Mutations in a minibinder against a Xanthomonas DUF4158 domain-containing protein

The target is a DUF4158 domain-containing protein from Xanthomonas, possibly a single domain of it.

Target sequence: MMRRATATGTLKPDPTAKELQDVYTPTEAERRLVWRIATGPTTRLAVLLHLKLLQRLGYFSLISEVPERVLHHVARAAGFKRLPPLNKLTAYDASGTKRGHLAQL

Starting minibinder sequence: MTMEEEVEMLAREGLAEVLESESFKFLPPSDRRMSRENIEGFIEYVKRFASTPNFVRGFKRMMAHPDYRELLILVFIMAFLQHLRQQ

Predicted complex (target, then binder):
């Protein structure tokens, strides 16, 4: 759910427990949609992270720039027992960045 | 093309694809109906973010990504419909 779509600043490196709960916790509806449509744990987590980041920042941050506490919180709240490999998660940064750069040309 | 025009173009193309997709069928019937009845409202909702360059860059990145494009539009549909219900 994107209750706040405008940019509110940059990510805090160490968000509070209240911010983690209120801002970065996926709703059940959000989780169910992502699980229904996306296949595989890496894509599911990546999409869910980008959703929460869009809601918090008003734009899609690079996954490599996400504070570790936020990454772990979103994963735990969505029911992951262990994180997908970080290199597979951050691969979405490289692929999307290259395509977006080319679109500007 | 301006940032707002780029966002509108991508949102219209993405919505048109999603409305015909198997994934759209997973939404509740009322959500599907409201989406079809409020196409221009959806486009205007997404365009409101186009004044923020970081949003435009991320939106273009995600819309260009083969794994995310359809999902991103569906996520915006859910957000837009919640926005409508809160008005």

All structures and binding effects described here are predicted by computer, not measured in a laboratory.

1. What does Y68N, in a loop of the binder, do to the starting design? It scores below the start, which remains the running best. The mutation trades a large aromatic ring for a small polar amide. Neither design can be placed reliably on the target, so there are no contacts to explain the difference.

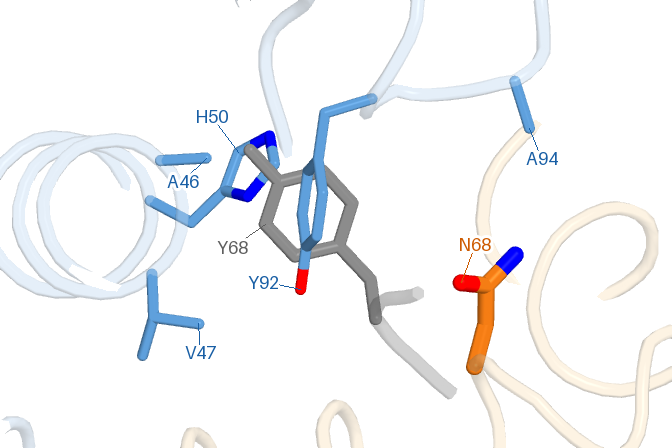
Binder mutation Y68N, with the old side chain in gray, the new one in orange, and target residues A46, V47, H50, Y92 and A94 in blue. In every panel, a dashed line is a polar contact in that particular model; the text follows the consensus of the predictions, so the two can differ.

2. How does the starting design respond to L27F, in another loop? Predicted affinity increases greatly. The binder now takes up a well-defined position, with its new phenylalanine against L33 in a target helix. Leucine and phenylalanine are both hydrophobic, but the broader ring may cover that target side chain more fully and help settle the binder in place. L27F is carried forward in the running best.

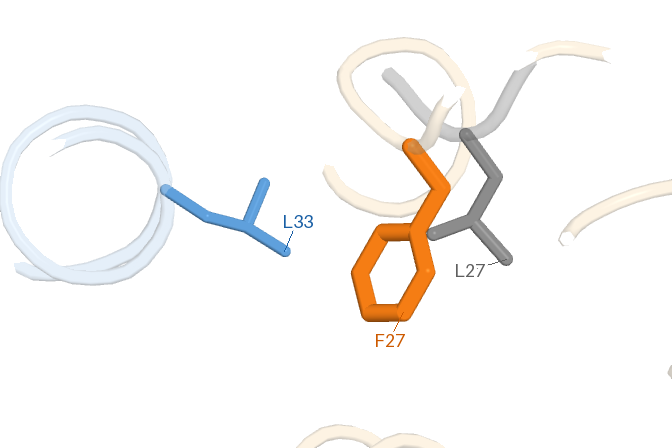
Binder mutation L27F beside target L33.

3. What happens with F26I/F76L, in the binder's second and sixth helices? The variant comes out far behind the running best in the prediction. Binder F26 lies against target R36 and I37, and isoleucine keeps these neighbors while adding L33. Binder F76 rests on target L54 and F60, which leucine only grazes. The binder also shifts: its F55 meets target Y59, while its S23, L71 and A79 leave target I37, A38 and L54, respectively. Thinner hydrophobic packing at position 76 is a plausible cause, though the two mutations are not tested apart.

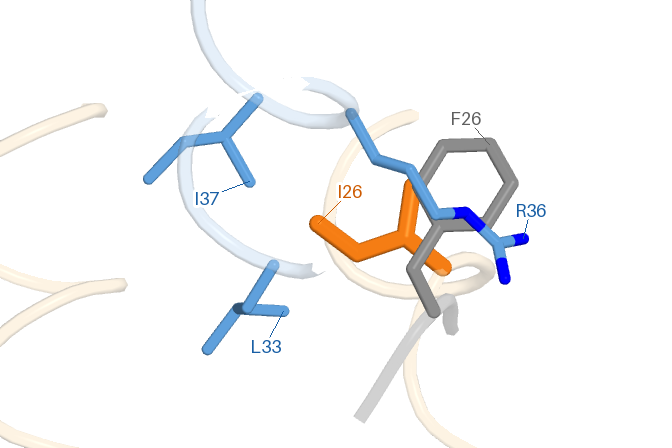
Binder mutation F26I with target L33, R36 and I37.

4. Where does the pair of loop mutations F27L/Y68K leave the design? It scores far below the running best and has no dependable placement on the target. Before the change, binder F27 touches target L33, while binder Y68 sits among target A46, V47, H50 and Y92, hydrogen bonding to H50 and the backbone of A46. A flexible, charged lysine seems a poor substitute for that ring. However, F27L undoes the large gain of trial 2 and could account for the drop by itself.

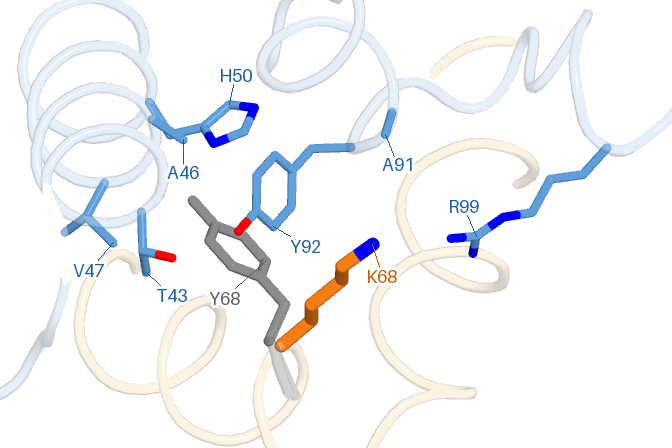
Binder mutation Y68K, overlaid on the earlier design's pose, with target residues including A46, V47, H50 and Y92.

5. How does Y68W/M78R compare with the running best? It is expected to be a much weaker binder, and no clear binding arrangement emerges. Binder M78, in the sixth helix, had been lying against target E30, L33 and L51. Arginine could in principle pair with the glutamate, but it would also bring a charge next to the leucines. Tryptophan keeps binder position 68 aromatic while adding bulk and removing the hydroxyl. Either mutation could be responsible.

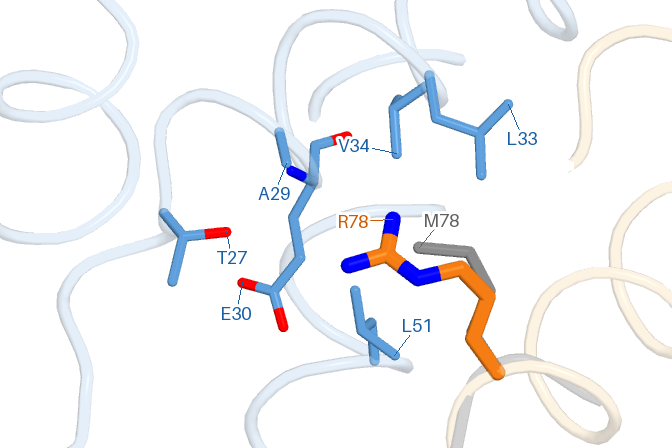
Binder mutation M78R, overlaid on the earlier design's pose, with target residues including E30, L33, V34 and L51.

6. What is the effect of Y45S/V75L, in the fourth and sixth helices? Predicted affinity decreases sharply, and the binder's position becomes uncertain. In the running best, binder Y45 only brushes target L54, whereas binder V75 nestles against V47 and L51 on a target helix. Leucine may be too long for that space. Replacing tyrosine with serine could also remove support within the binder's own fold, and this trial cannot separate the two effects.

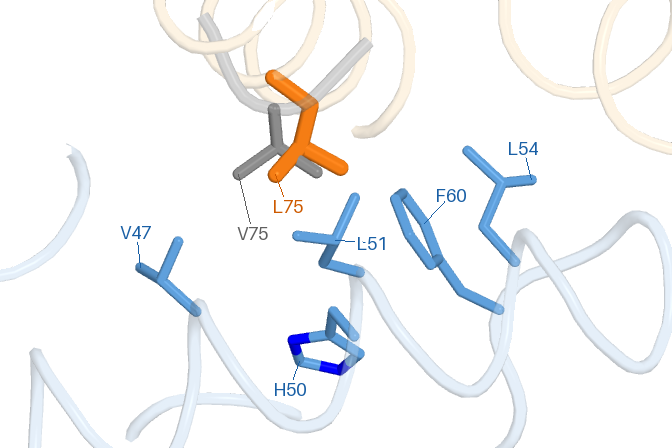
Binder mutation V75L with target V47, H50, L51, L54 and F60.

7. What comes of R61M/M78N, in the fifth and sixth helices? This pair scores far below the running best, with no trustworthy model of the complex. Binder R61 had touched target A94 and donated a hydrogen bond to its backbone, which a methionine side chain cannot do. At binder position 78, asparagine is shorter and more polar than methionine, so it is probably less suited to target L33 and L51.

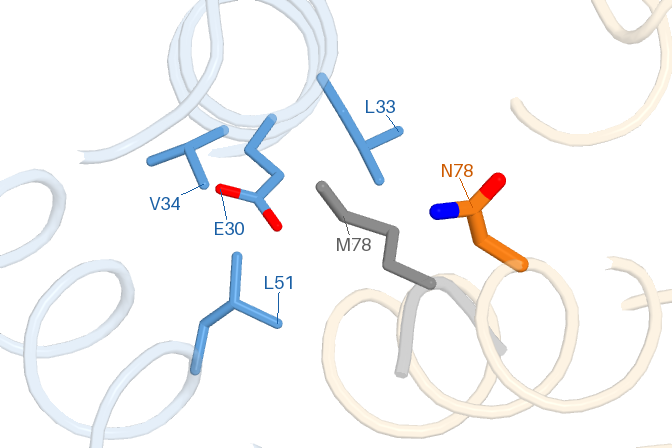
Binder mutation M78N with target E30, L33, V34 and L51.

8. How does the design fare with F55R/R61S, both in the fifth helix? It comes out ahead in the prediction. Binder position 55 moves its contact from target F60 to Y59, and binder F49 leaves target G58 for F60. Serine at binder position 61 gives up the arginine's hydrogen bond to target A94 and finds no lasting partner, so that bond appears dispensable. Arginine can lie along a tyrosine ring while keeping its charge near water, which may suit this target loop, but neither mutation can be credited alone. Both join L27F in the running best.

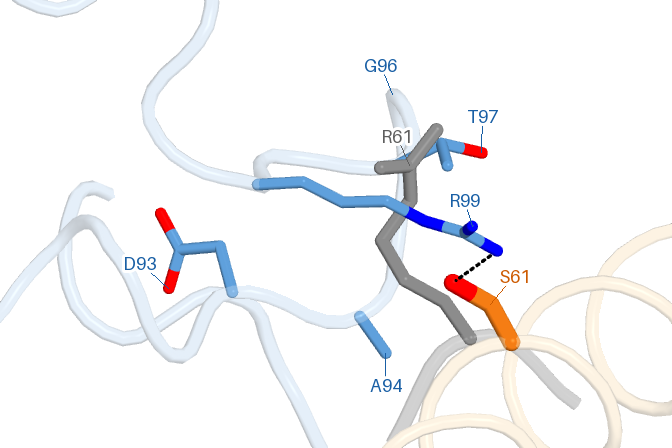
Binder mutation R61S with target D93, A94, G96, T97 and R99.

9. What does F76I/M78G do in the sixth helix? The result is expected to be a far weaker binder than the running best, and it cannot be positioned with confidence. Isoleucine removes the ring that binder F76 sets against target L54 and F60. Glycine removes the whole side chain with which binder M78 reaches target E30, L33 and L51, and it also tends to destabilize helices. The pair probably strips too much hydrophobic surface from this helix.

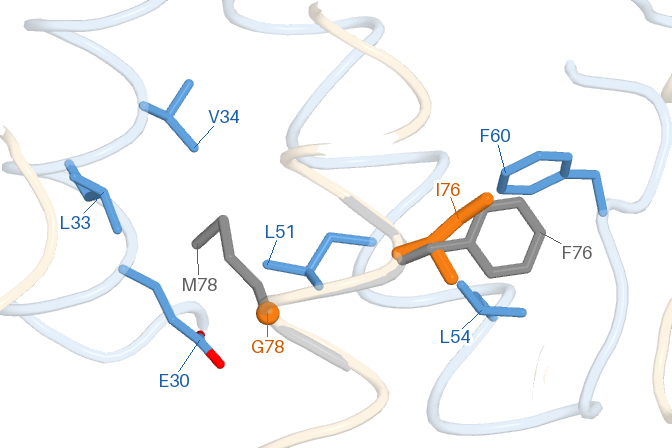
Binder mutations F76I/M78G, overlaid on the earlier design's pose, with target E30, L33, V34, L51, L54 and F60.

10. What if two leucines are introduced, as Y68L/V75L? The variant scores far below the running best and lacks a settled binding mode. Binder Y68 had contacted target H50 and Y92, with a hydrogen bond to H50 that a leucine side chain cannot make. Binder V75 had fitted among target V47, H50, L51 and F60. As in trial 6, crowding at position 75 is a possible explanation, although V75L has a companion mutation both times.

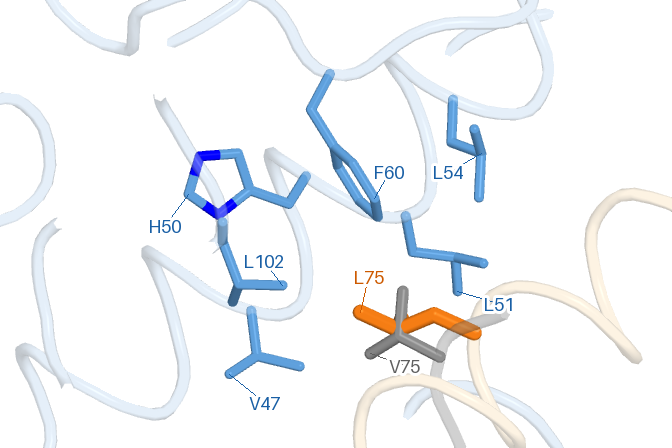
Binder mutation V75L with target residues including V47, H50, L51 and F60.

11. How do the tryptophans of R55W/F76W affect the design? There is a large decrease in predicted affinity, and the modelled complex is no longer reliable. In the running best, binder R55 lies along target Y59, and binder F76 meets target L54 and F60. Tryptophan might seem a natural partner for these aromatic and hydrophobic residues, but its double ring may be too bulky at one or both positions.

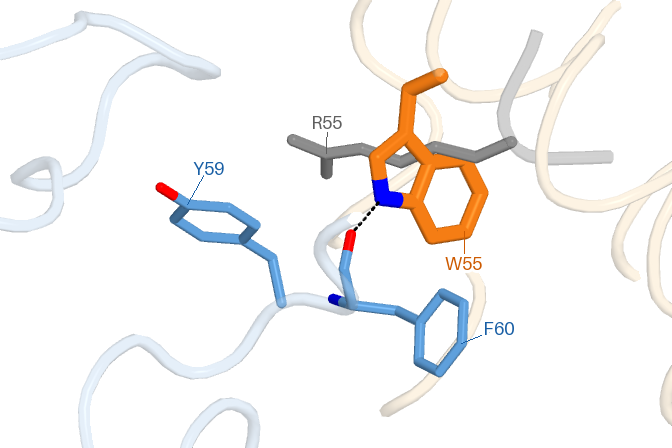
Binder mutation R55W with target Y59 and F60.

12. Where does L72W/M78V, in the sixth helix, stand? It comes out far behind in the prediction, without a clear placement on the target. Binder L72 had rested against target F60, where tryptophan would need considerably more room. Valine keeps binder position 78 hydrophobic, but it is shorter than methionine and less favorable in a helix, so it may not span target E30, L33 and L51. The share due to each mutation is unknown.

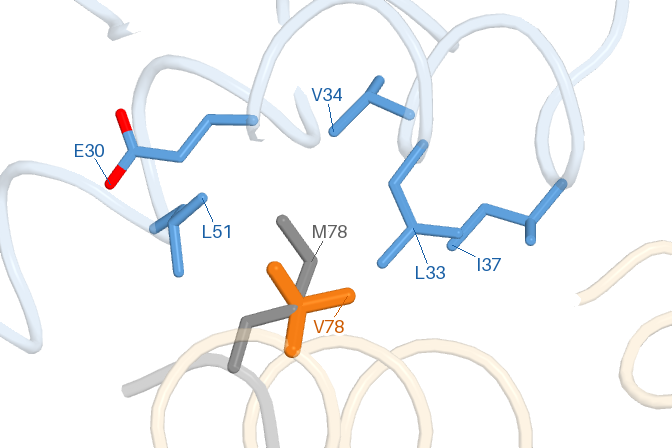
Binder mutation M78V with target E30, L33, V34, I37 and L51.

13. What follows from L71I/L72I, in the same helix? This variant scores far below the running best. Binder L71 reaches target I37, A38 and V47, whereas isoleucine retains only V47. Binder position 72 touches target F60 with either side chain. Isoleucine matches leucine in size but branches closer to the backbone, so the lost contacts suggest that shape matters at position 71, though an effect on the helix from either mutation is also possible.

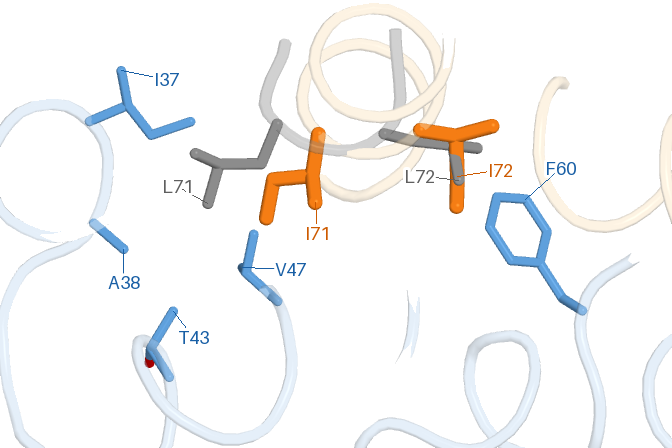
Binder mutations L71I/L72I with target I37, A38, T43, V47 and F60.

14. What does F49A/N54K, in the fourth and fifth helices, do to the running best? Predicted affinity increases. Binder F49 had leaned on target L54, Y59 and F60. Alanine keeps the Y59 contact, and its backbone now hydrogen bonds to the backbone of target F60. Binder N54 had no consistent partner, while lysine lies against target L62 and forms a salt bridge with E65. Elsewhere, binder F59 gains contact with target F60, and binder M62 with target H50 and Y92. The smaller residue may let the target loop approach as the lysine adds a complementary charge, but their contributions are not isolated. Both mutations are carried forward.

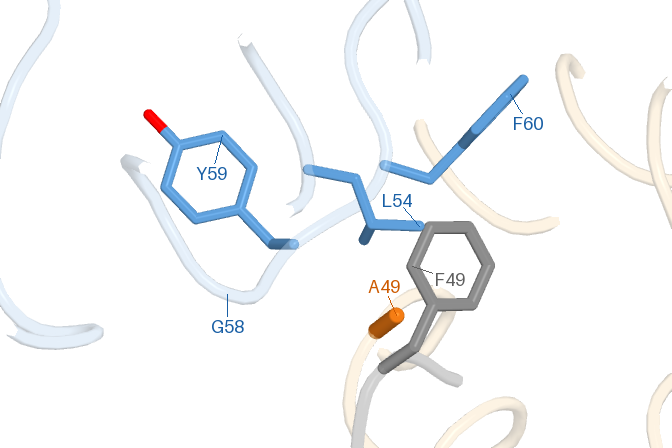
Binder mutation F49A with target L54, G58, Y59 and F60.

15. How does S23I/F76V, in the second and sixth helices, turn out? It is expected to be a much weaker binder than the running best. Binder S23 touches target I37, but isoleucine makes no persistent contact despite being more hydrophobic. Valine at binder position 76 still reaches target L54 and F60, presumably covering less of them than the ring does. Binder F26 also slides from target R36 to I37, binder A49 loses its backbone hydrogen bond to target F60, and binder M62 parts from target Y92. Together the mutations seem to disturb the fit well beyond their own sites.

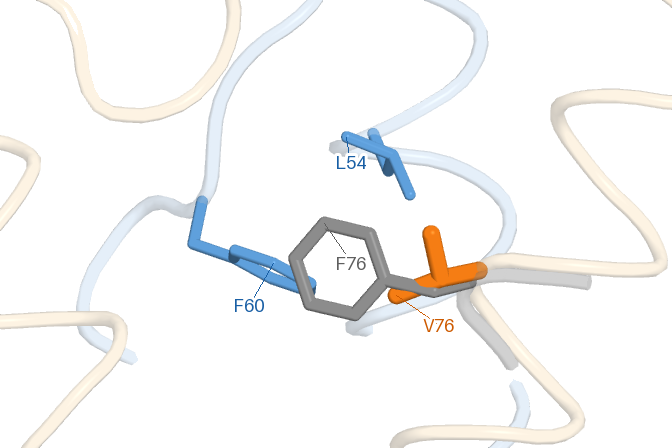
Binder mutation F76V with target L54 and F60.

16. What is the result of Y68G/L71F, in a loop and the helix that follows it? The variant scores below the running best and is not kept. Binder Y68 had contacted target T43, A46, V47, H50 and Y92, hydrogen bonding to H50 and the backbones of A46 and V47, and glycine maintains none of this. Phenylalanine at binder position 71 keeps target A38 and V47 and exchanges I37 for T43. Binder F59 and H65 also lose target F60 and Y92, respectively. The missing tyrosine is a likely cost, yet the binder keeps a defined position without it, and the contacts do not explain why the drop is not larger.

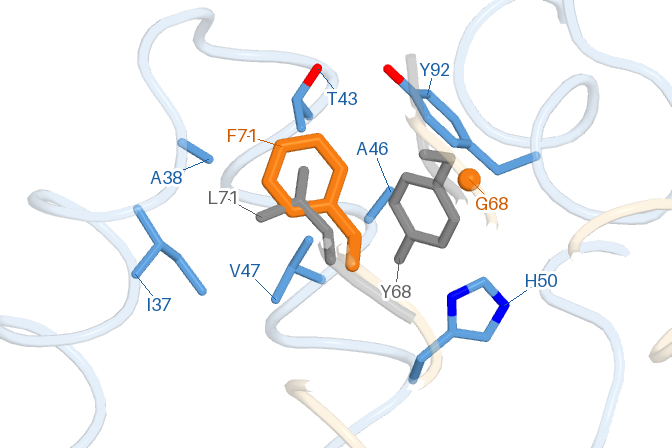
Binder mutations Y68G/L71F with target I37, A38, T43, A46, V47, H50 and Y92.

The best design overall is that of trial 14, which carries L27F/F49A/N54K/F55R/R61S. It scores far above the start and has a confidently predicted interface.

Final sequence: MTMEEEVEMLAREGLAEVLESESFKFFPPSDRRMSRENIEGFIEYVKRAASTPKRVRGFKSMMAHPDYRELLILVFIMAFLQHLRQQ

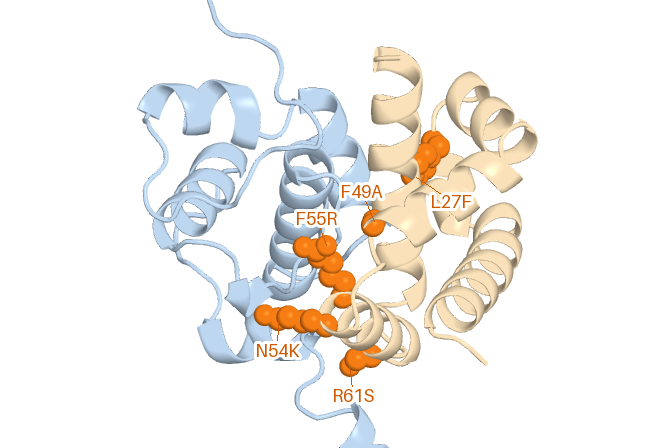
The whole final complex, with the target in pale blue, the binder in pale orange, and the side chains that differ from the start as orange spheres.

What does this target want from a binder? The predictions favor a closely fitted hydrophobic surface, centered on the binder's sixth helix. There, binder L71 meets target I37, A38 and V47; binder V75 meets target V47, H50 and L51; and binder M78 meets target E30, L33 and L51. Binder L72 and F76 cover target F60, with F76 also reaching L54. In the preceding loop, tyrosine at binder position 68 offers both a ring and hydrogen bonding around target H50. Phenylalanine at binder position 27, against target L33, is the only gain traced to a single mutation.

Around the target loop bearing Y59 and F60, the predictions favor a small alanine at binder position 49, a lysine at 54 within reach of target E65, and an arginine at 55 beside target Y59. Serine suffices at binder position 61, where it touches target A94 in the final design. These preferences come from paired mutations, as do most of the cautions. The predictions disfavor returning binder position 27 to leucine, replacing Y68, making F76 smaller or larger, shortening M78 or making it polar or charged, and even modest changes of shape such as V75L or L71I/L72I.